The starting design is a 90-residue minibinder that lays three helices against its target, a DUF4376 domain-containing protein.

Target sequence: MWLDKSTRVGLFNSISIEKQIGKSDTVLWYDAIKYIIPIPDALAMLNALELYALNCYNVTQSHIAAVRLLQTIEEIENYDYKSGYPVKLSFLG

Starting design: SAAIEAARQRRQAMRALLFMVQDFIIEEYAPDDEAEIEAILDDLGLGGDEERRRRLRNLLRRAMRQNREFIADQFEDLIAEDDAADAADQ

Modelled complex:
């Protein structure tokens, strides 16, 4: 099943509720397979992925805002749209 | 060993979670939006300067594509780290 925004937000909320009532694990069904995930791990991953993507989005919006101010062909050709993106995510420690 | 198998099962579960959410996150934070690019260009009031308009369009496309590719590459790197850890546990 394809996960949309409201389903993803619902997943985070469901896991958060499970945490609040004292559960240590959550159940995830993906591709007809059942996975049991420690709740702290599931929430940490969901938060890290979302925040990383949000930070990238904000950098891109900053570039778009700067590009709006460019006046000359030389400025446009020399603009560095690859700068400012966050460092690499890692869950291995 | 039991510790190695538990770690492998945990990585499998976390990989499944990533697969469930990755495309939605990419679509939300890095949409391919040509209509937005044209709206930006219209708003700039370029006065018929078609060369400047074309170059700005291409720059905006590159910036939006870079964002999408950067997020997608990061998610692929997380999968590659898990695969390397699985191989090391063999």
């Amino acid at each position: 099943m394809w996960l949309d925004k409201s389903t993803r937000v619902g997943l985070f909320n469901s896991i958060s509720i499970e945490k609040q009532i004292g559960k240590s694990d959550t159940v995830l069904w993906y591709d007809a397979i059942k996975y049991i995930i420690p709740i702290p791990d599931a929430l940490a991953m969901l938060n890290a992925l979302e925040l990383y993507a949000l930070n990238c989005y904000n950098v891109t919006q900053s570039h778009i805002a700067a590009v709006r101010l460019l006046q000359t062909i030389e400025e446009i050709e020399n603009y560095d749209y690859k700068s400012g993106y966050p460092v690499k995510l890692s869950f291995l420690g | 060993s039991a510790a190695i198998e538990a770690a492998r099962q945990r990585r499998q579960a976390m990989r499944a979670l990533l697969f469930m959410v990755q495309d939605f996150i990419i679509e939300e934070y890095a949409p391919d939006d040509e209509a937005e690019i044209e709206a930006i260009l219209d708003d700039l009031g370029l006065g018929g300067d078609e060369e400047r308009r074309r170059r700005l369009r291409n720059l905006l496309r590159r910036a939006m594509r870079q964002n999408r590719e950067f997020i997608a590459d990061q998610f692929e790197d997380l999968i590659a780290e898990d695969d390397a850890a699985d191989a090391a546990d063999q």

In helix 1, the binder's Met14, Leu17, Leu18 and Met20 cover a hydrophobic patch that includes the target's Leu28, Met45, Leu46 and Leu49. Helix 2 meets the target's Arg68, while helix 3 runs along a mixed surface of aliphatic, aromatic and charged side chains. All structures here are model-generated, and all binding effects are predicted from them, not measured.

## Mutant 1: L78S

With L78S in helix 3, the binder is predicted to bind as strongly as the running best, here the starting design. Leu78 rests against the target's Leu89 and Phe91, whereas serine reaches only Phe91. The binder's Phe75 also comes into contact with Phe91, which may offset the smaller side chain. Leucine stays.

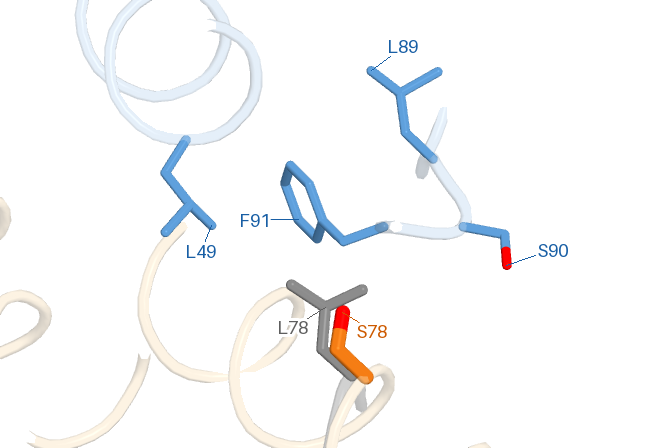
L78S beside the target's Leu49, Leu89, Ser90 and Phe91, with the old side chain gray, the new one orange and target residues blue. Dashes in these pictures mark polar contacts in a single prediction; the text counts only contacts that most of the models share.

## Mutant 2: F19Y

The F19Y mutant should bind the target as well as the running best. Either ring on helix 1 lies against the target's Tyr30, and the added hydroxyl finds no hydrogen-bond partner there. The swap is not carried forward.

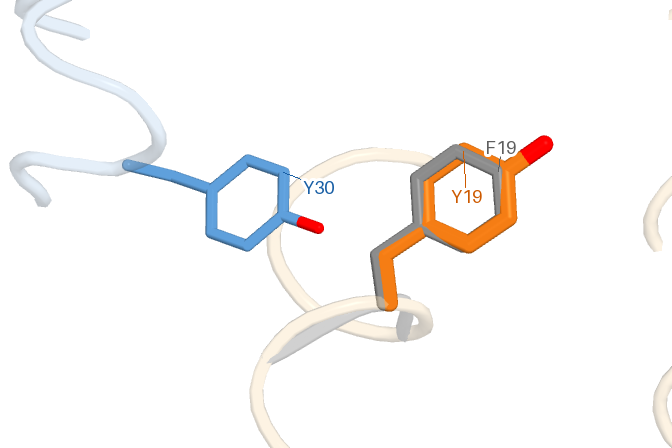
F19Y next to the target's Tyr30.

## Mutant 3: Y29W

Y29W is modelled to be as good a binder as the running best. Tyr29, in helix 1, hydrogen-bonds to the target's Glu50 and sits against Ala53, Leu54 and Tyr57. Tryptophan preserves the bond and those three neighbours, so its larger ring appears to add little. Tyrosine is retained.

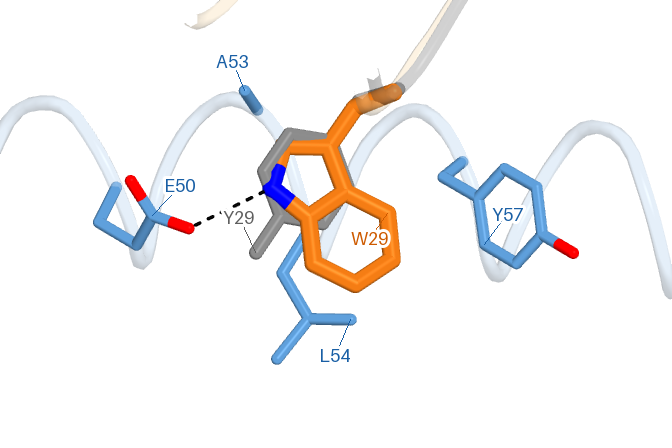
Y29W among the target's Glu50, Ala53, Leu54 and Tyr57.

## Mutant 4: E81K

Carrying E81K in helix 3, the binder is expected to match the running best. Glu81 hydrogen-bonds to the target's Ser90 and touches Leu92, while lysine only grazes Leu89 and Ser90. The glutamate's contacts therefore seem to contribute little in this setting, and the running best is unchanged.

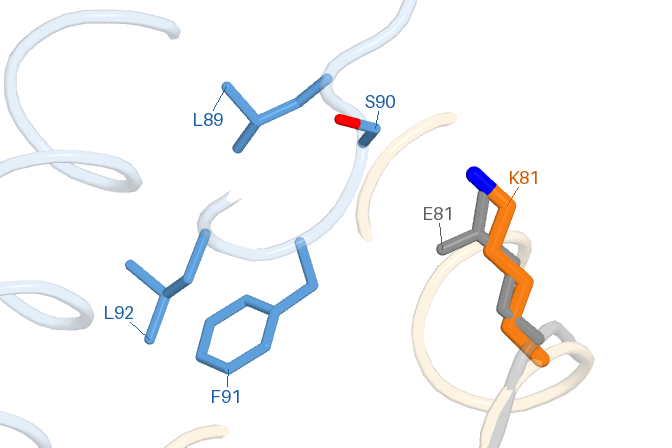
E81K alongside the target's Leu89, Ser90, Phe91 and Leu92.

## Mutant 5: F70E

The F70E mutant should bind the target more tightly than the running best. Phe70, in helix 3, leans on the target's Tyr85. Glutamate keeps that contact and adds a salt bridge to the target's Lys88, to which its backbone also hydrogen-bonds. An acid plausibly suits this loop because its methylenes can meet the ring while its carboxylate pairs with the lysine.

Elsewhere, the binder's Asp77 gives up its own salt bridge to Lys88, Leu78 leaves the target's Leu89, and Glu81 gains a hydrogen bond to the target's backbone at Phe91. The result may reflect this whole exchange. F70E becomes part of the running best.

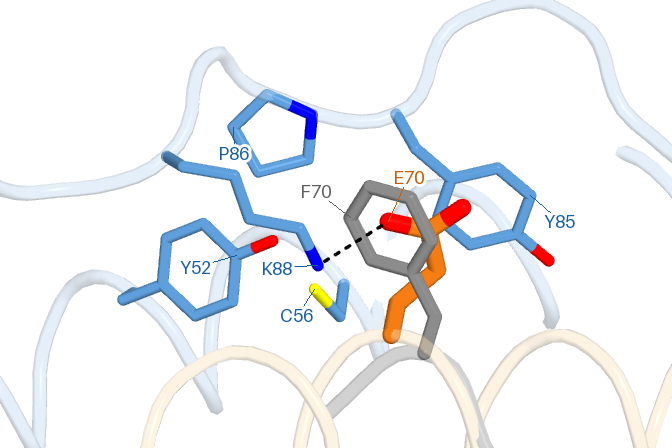
F70E with the target's Tyr52, Cys56, Tyr85, Pro86 and Lys88.

## Mutant 6: Y29F

Y29F is computed to be as good a binder as the running best. Removing the hydroxyl eliminates the hydrogen bond to the target's Glu50, but the ring still fits against Glu50, Ala53, Leu54 and Tyr57. Since tryptophan is also tolerated, aromatic packing probably matters more here than the bond. Tyr29 stays.

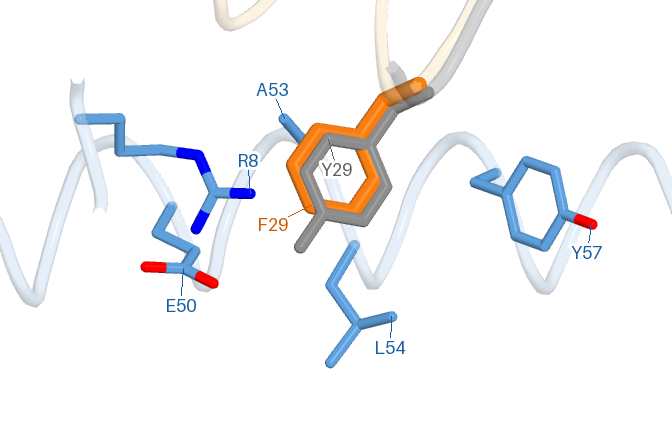
Y29F near the target's Arg8, Glu50, Ala53, Leu54 and Tyr57.

## Mutant 7: L44I

With L44I in helix 2, predicted binding is as strong as that of the running best. Both isomers lie against the target's Arg68, a contact apparently indifferent to where the side chain branches. The swap is set aside.

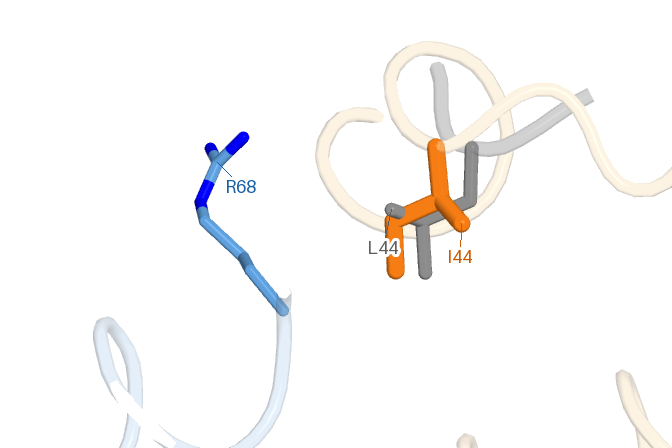
L44I beside the target's Arg68.

## Mutant 8: N67L

The N67L mutant should hold the target about as tightly as the running best. Asn67, in helix 3, sits against the target's Cys56 and Thr60, and leucine extends this contact to Tyr57. The extra nonpolar surface brings no evident advantage, so asparagine remains.

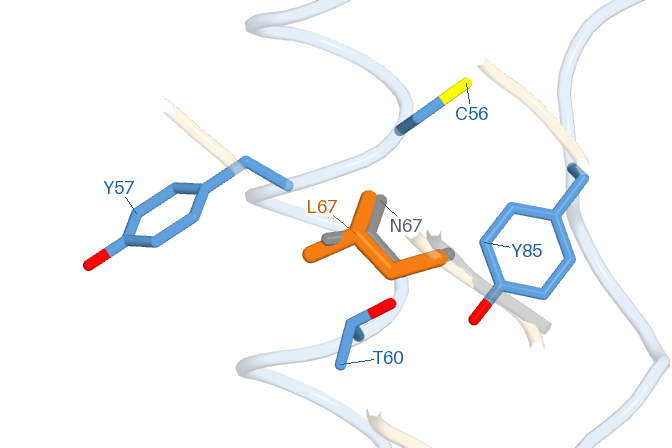
N67L with the target's Cys56, Tyr57, Thr60 and Tyr85.

## Mutant 9: R55E

R55E is predicted to be as good a binder as the running best. Arg55, in helix 3, touches the target's Ile73 and forms a salt bridge with Glu77. Glutamate puts a like charge near Glu77, but keeps Ile73 and reaches Ile76, while the binder's Glu51 also settles on Ile73. Added packing may balance the poorer electrostatics. Arginine is kept.

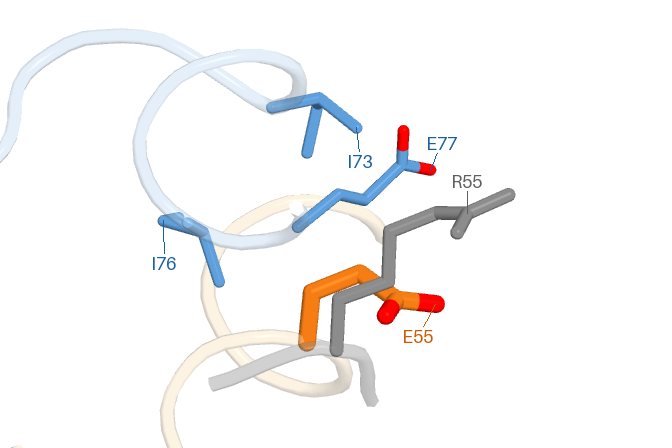
R55E near the target's Ile73, Ile76 and Glu77.

## Mutant 10: F75Y

With F75Y in helix 3, the binder is expected to bind as strongly as the running best. The ring stays on the target's Leu49, and the new hydroxyl hydrogen-bonds to that residue's backbone. The binder's Val21 gains contact with the target's Leu46, while its Leu18 loses Met45. The bond may only repay the cost of removing water from the hydroxyl. Phe75 stays.

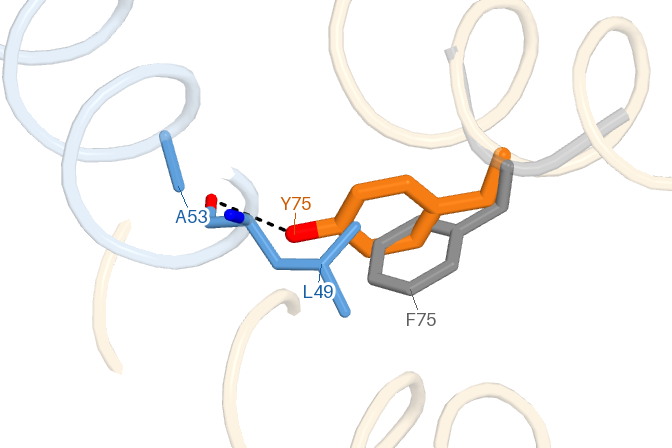
F75Y beside the target's Leu49 and Ala53.

## Mutant 11: F24E

The F24E mutant should bind the target more tightly than the running best. Phe24, in helix 1, offers only a nonpolar ring to the target's Asp4. Glutamate instead hydrogen-bonds to the target's Ser6 and Thr7 and to the backbone of Thr7 and Arg8, where a loop turns into a helix. The first turn of a helix exposes backbone NH groups, and a carboxylate that caps them is a likely source of the gain.

The binder's Val21, Glu28 and Leu78 also pick up contacts with the target's Leu46, Arg8 and Leu89, respectively. F24E joins F70E in the running best.

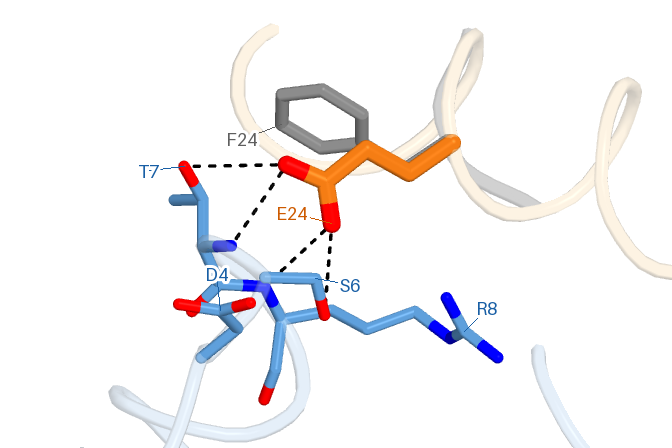
F24E with the target's Asp4, Ser6, Thr7 and Arg8.

## Mutant 12: R62L

R62L is modelled to be as good a binder as the running best. Arginine and leucine both reach from helix 3 to the target's Tyr81, suggesting that this contact needs no charge. The binder's Asn67 loses its hydrogen bond to the target's Thr60 with no apparent net cost. The swap is not kept.

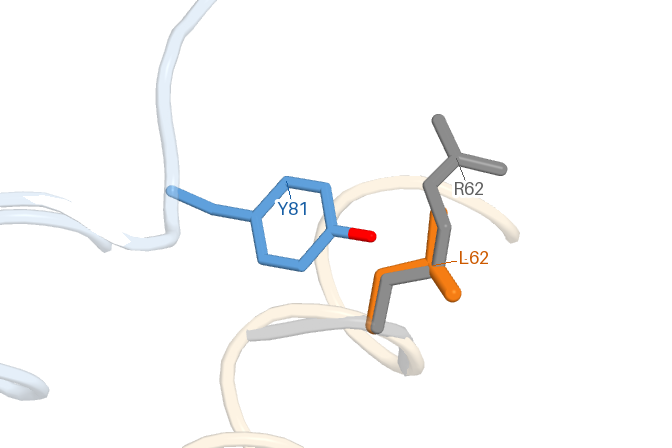
R62L next to the target's Tyr81.

## Mutant 13: L78M

With L78M, computed binding is level with the running best. Methionine keeps leucine's contact with the target's Phe91 but trades Leu89 for Met45 and Leu49. Taken with the earlier serine, this suggests a position tolerant of different sizes and polarities. Leu78 remains.

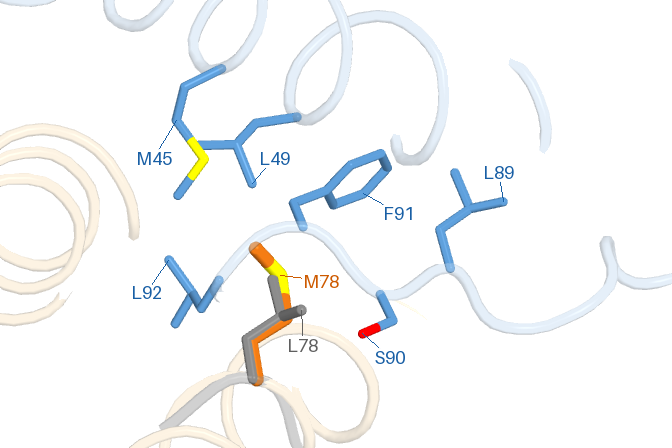
L78M among the target's Met45, Leu49, Leu89, Ser90, Phe91 and Leu92.

## Mutant 14: A63I

The A63I mutant should bind the target as well as the running best. Ala63, in helix 3, scarcely reaches the target's Thr60, Tyr81 and Tyr85. Isoleucine makes firmer contact with the target's His63 and Tyr81, but the binder's Asn67 comes away from Cys56, perhaps cancelling the benefit. Alanine is retained.

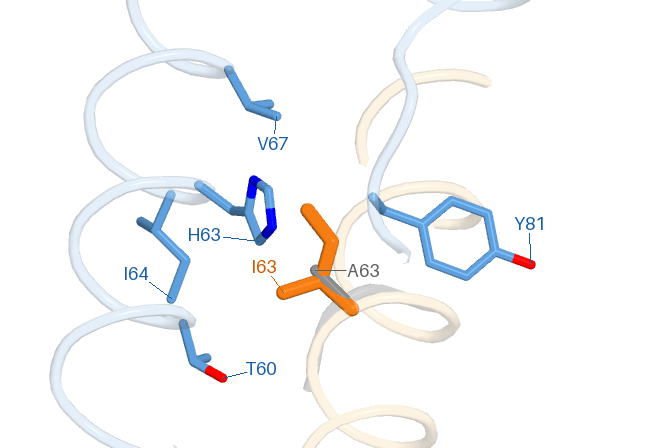
A63I with the target's Thr60, His63, Ile64, Val67 and Tyr81.

## Mutant 15: D82I

D82I is predicted to be a better binder than the running best. Asp82, late in helix 3, has no lasting contact with the target, and isoleucine merely brushes the target's Leu92, so direct contacts do not explain the result.

The effect may be indirect. In helix 1, the binder's Met14 leaves the target's Asp41 and meets Phe91 and Leu92, while its Gln12 gains Tyr35 and its Val21 loses Leu46. Replacing a charge with a nonpolar group could help a hydrophobic cluster form around the target's C-terminal loop. D82I is carried forward.

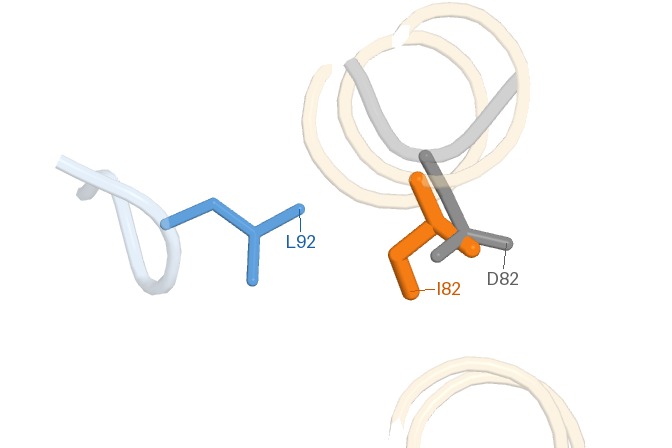
D82I near the target's Leu92.

## Mutant 16: N67A

With N67A, the binder is expected to bind as strongly as the running best. Alanine still touches the target's Cys56 but gives up both packing and a hydrogen bond with Thr60, while the binder's Met64 meets the target's Ile64. As leucine is tolerated too, the amide seems dispensable. The swap is not adopted.

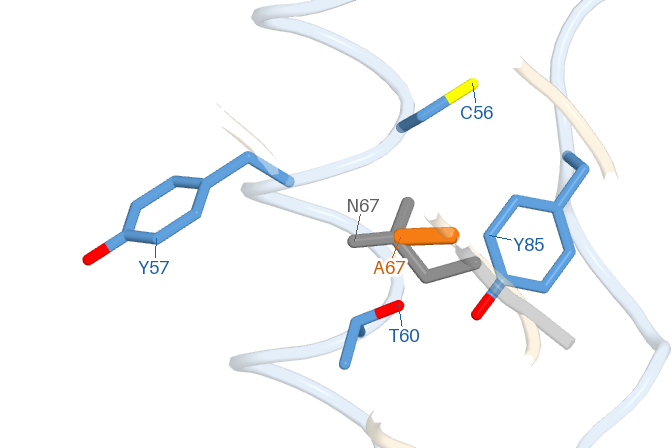
N67A beside the target's Cys56, Tyr57, Thr60 and Tyr85.

## The final design and what the target favors

The best design overall combines F24E, F70E and D82I, and is predicted to bind far better than the start, with a confidently modelled interface.

Final design: SAAIEAARQRRQAMRALLFMVQDEIIEEYAPDDEAEIEAILDDLGLGGDEERRRRLRNLLRRAMRQNREEIADQFEDLIAEIDAADAADQ

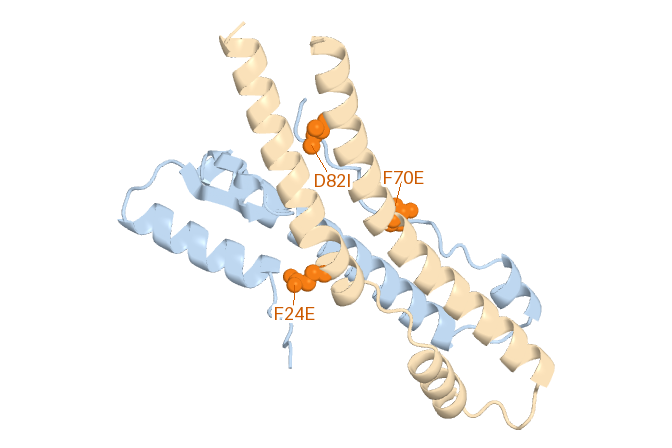
The whole final complex, with the target pale blue, the binder pale orange and the side chains changed by F24E, F70E and D82I as orange spheres.

In the models, a broad hydrophobic surface carries the interface. The binder's Met14, Leu17, Leu18 and Met20 cover the target's patch around Leu28 and Met45, and its Leu56, Leu59 and Leu60 meet Ile64, Val67 and Ile76. The binder's Arg10 and Asp43 add salt bridges to the target's Asp41 and Arg68. None of these positions is varied, so their importance is inferred from contacts alone.

Around that surface, the predictions favor glutamate at binder position 24, where it caps a target helix and, in the final design, also pairs with Arg8. They favor glutamate at 70, facing the target's Lys88, and isoleucine at 82, near Leu92. Each aromatic ring tried at 19, 29 and 75 serves about equally, while 67 and 78 accept quite different side chains.

No swap is predicted to weaken binding clearly, so the features to avoid are those that were replaced: phenylalanine at 24 and 70, where the target offers polar partners, and aspartate at 82, near a nonpolar loop. The predictions also give no reason to add bulk at 29, 63 or 67, or a hydroxyl at 19 or 75.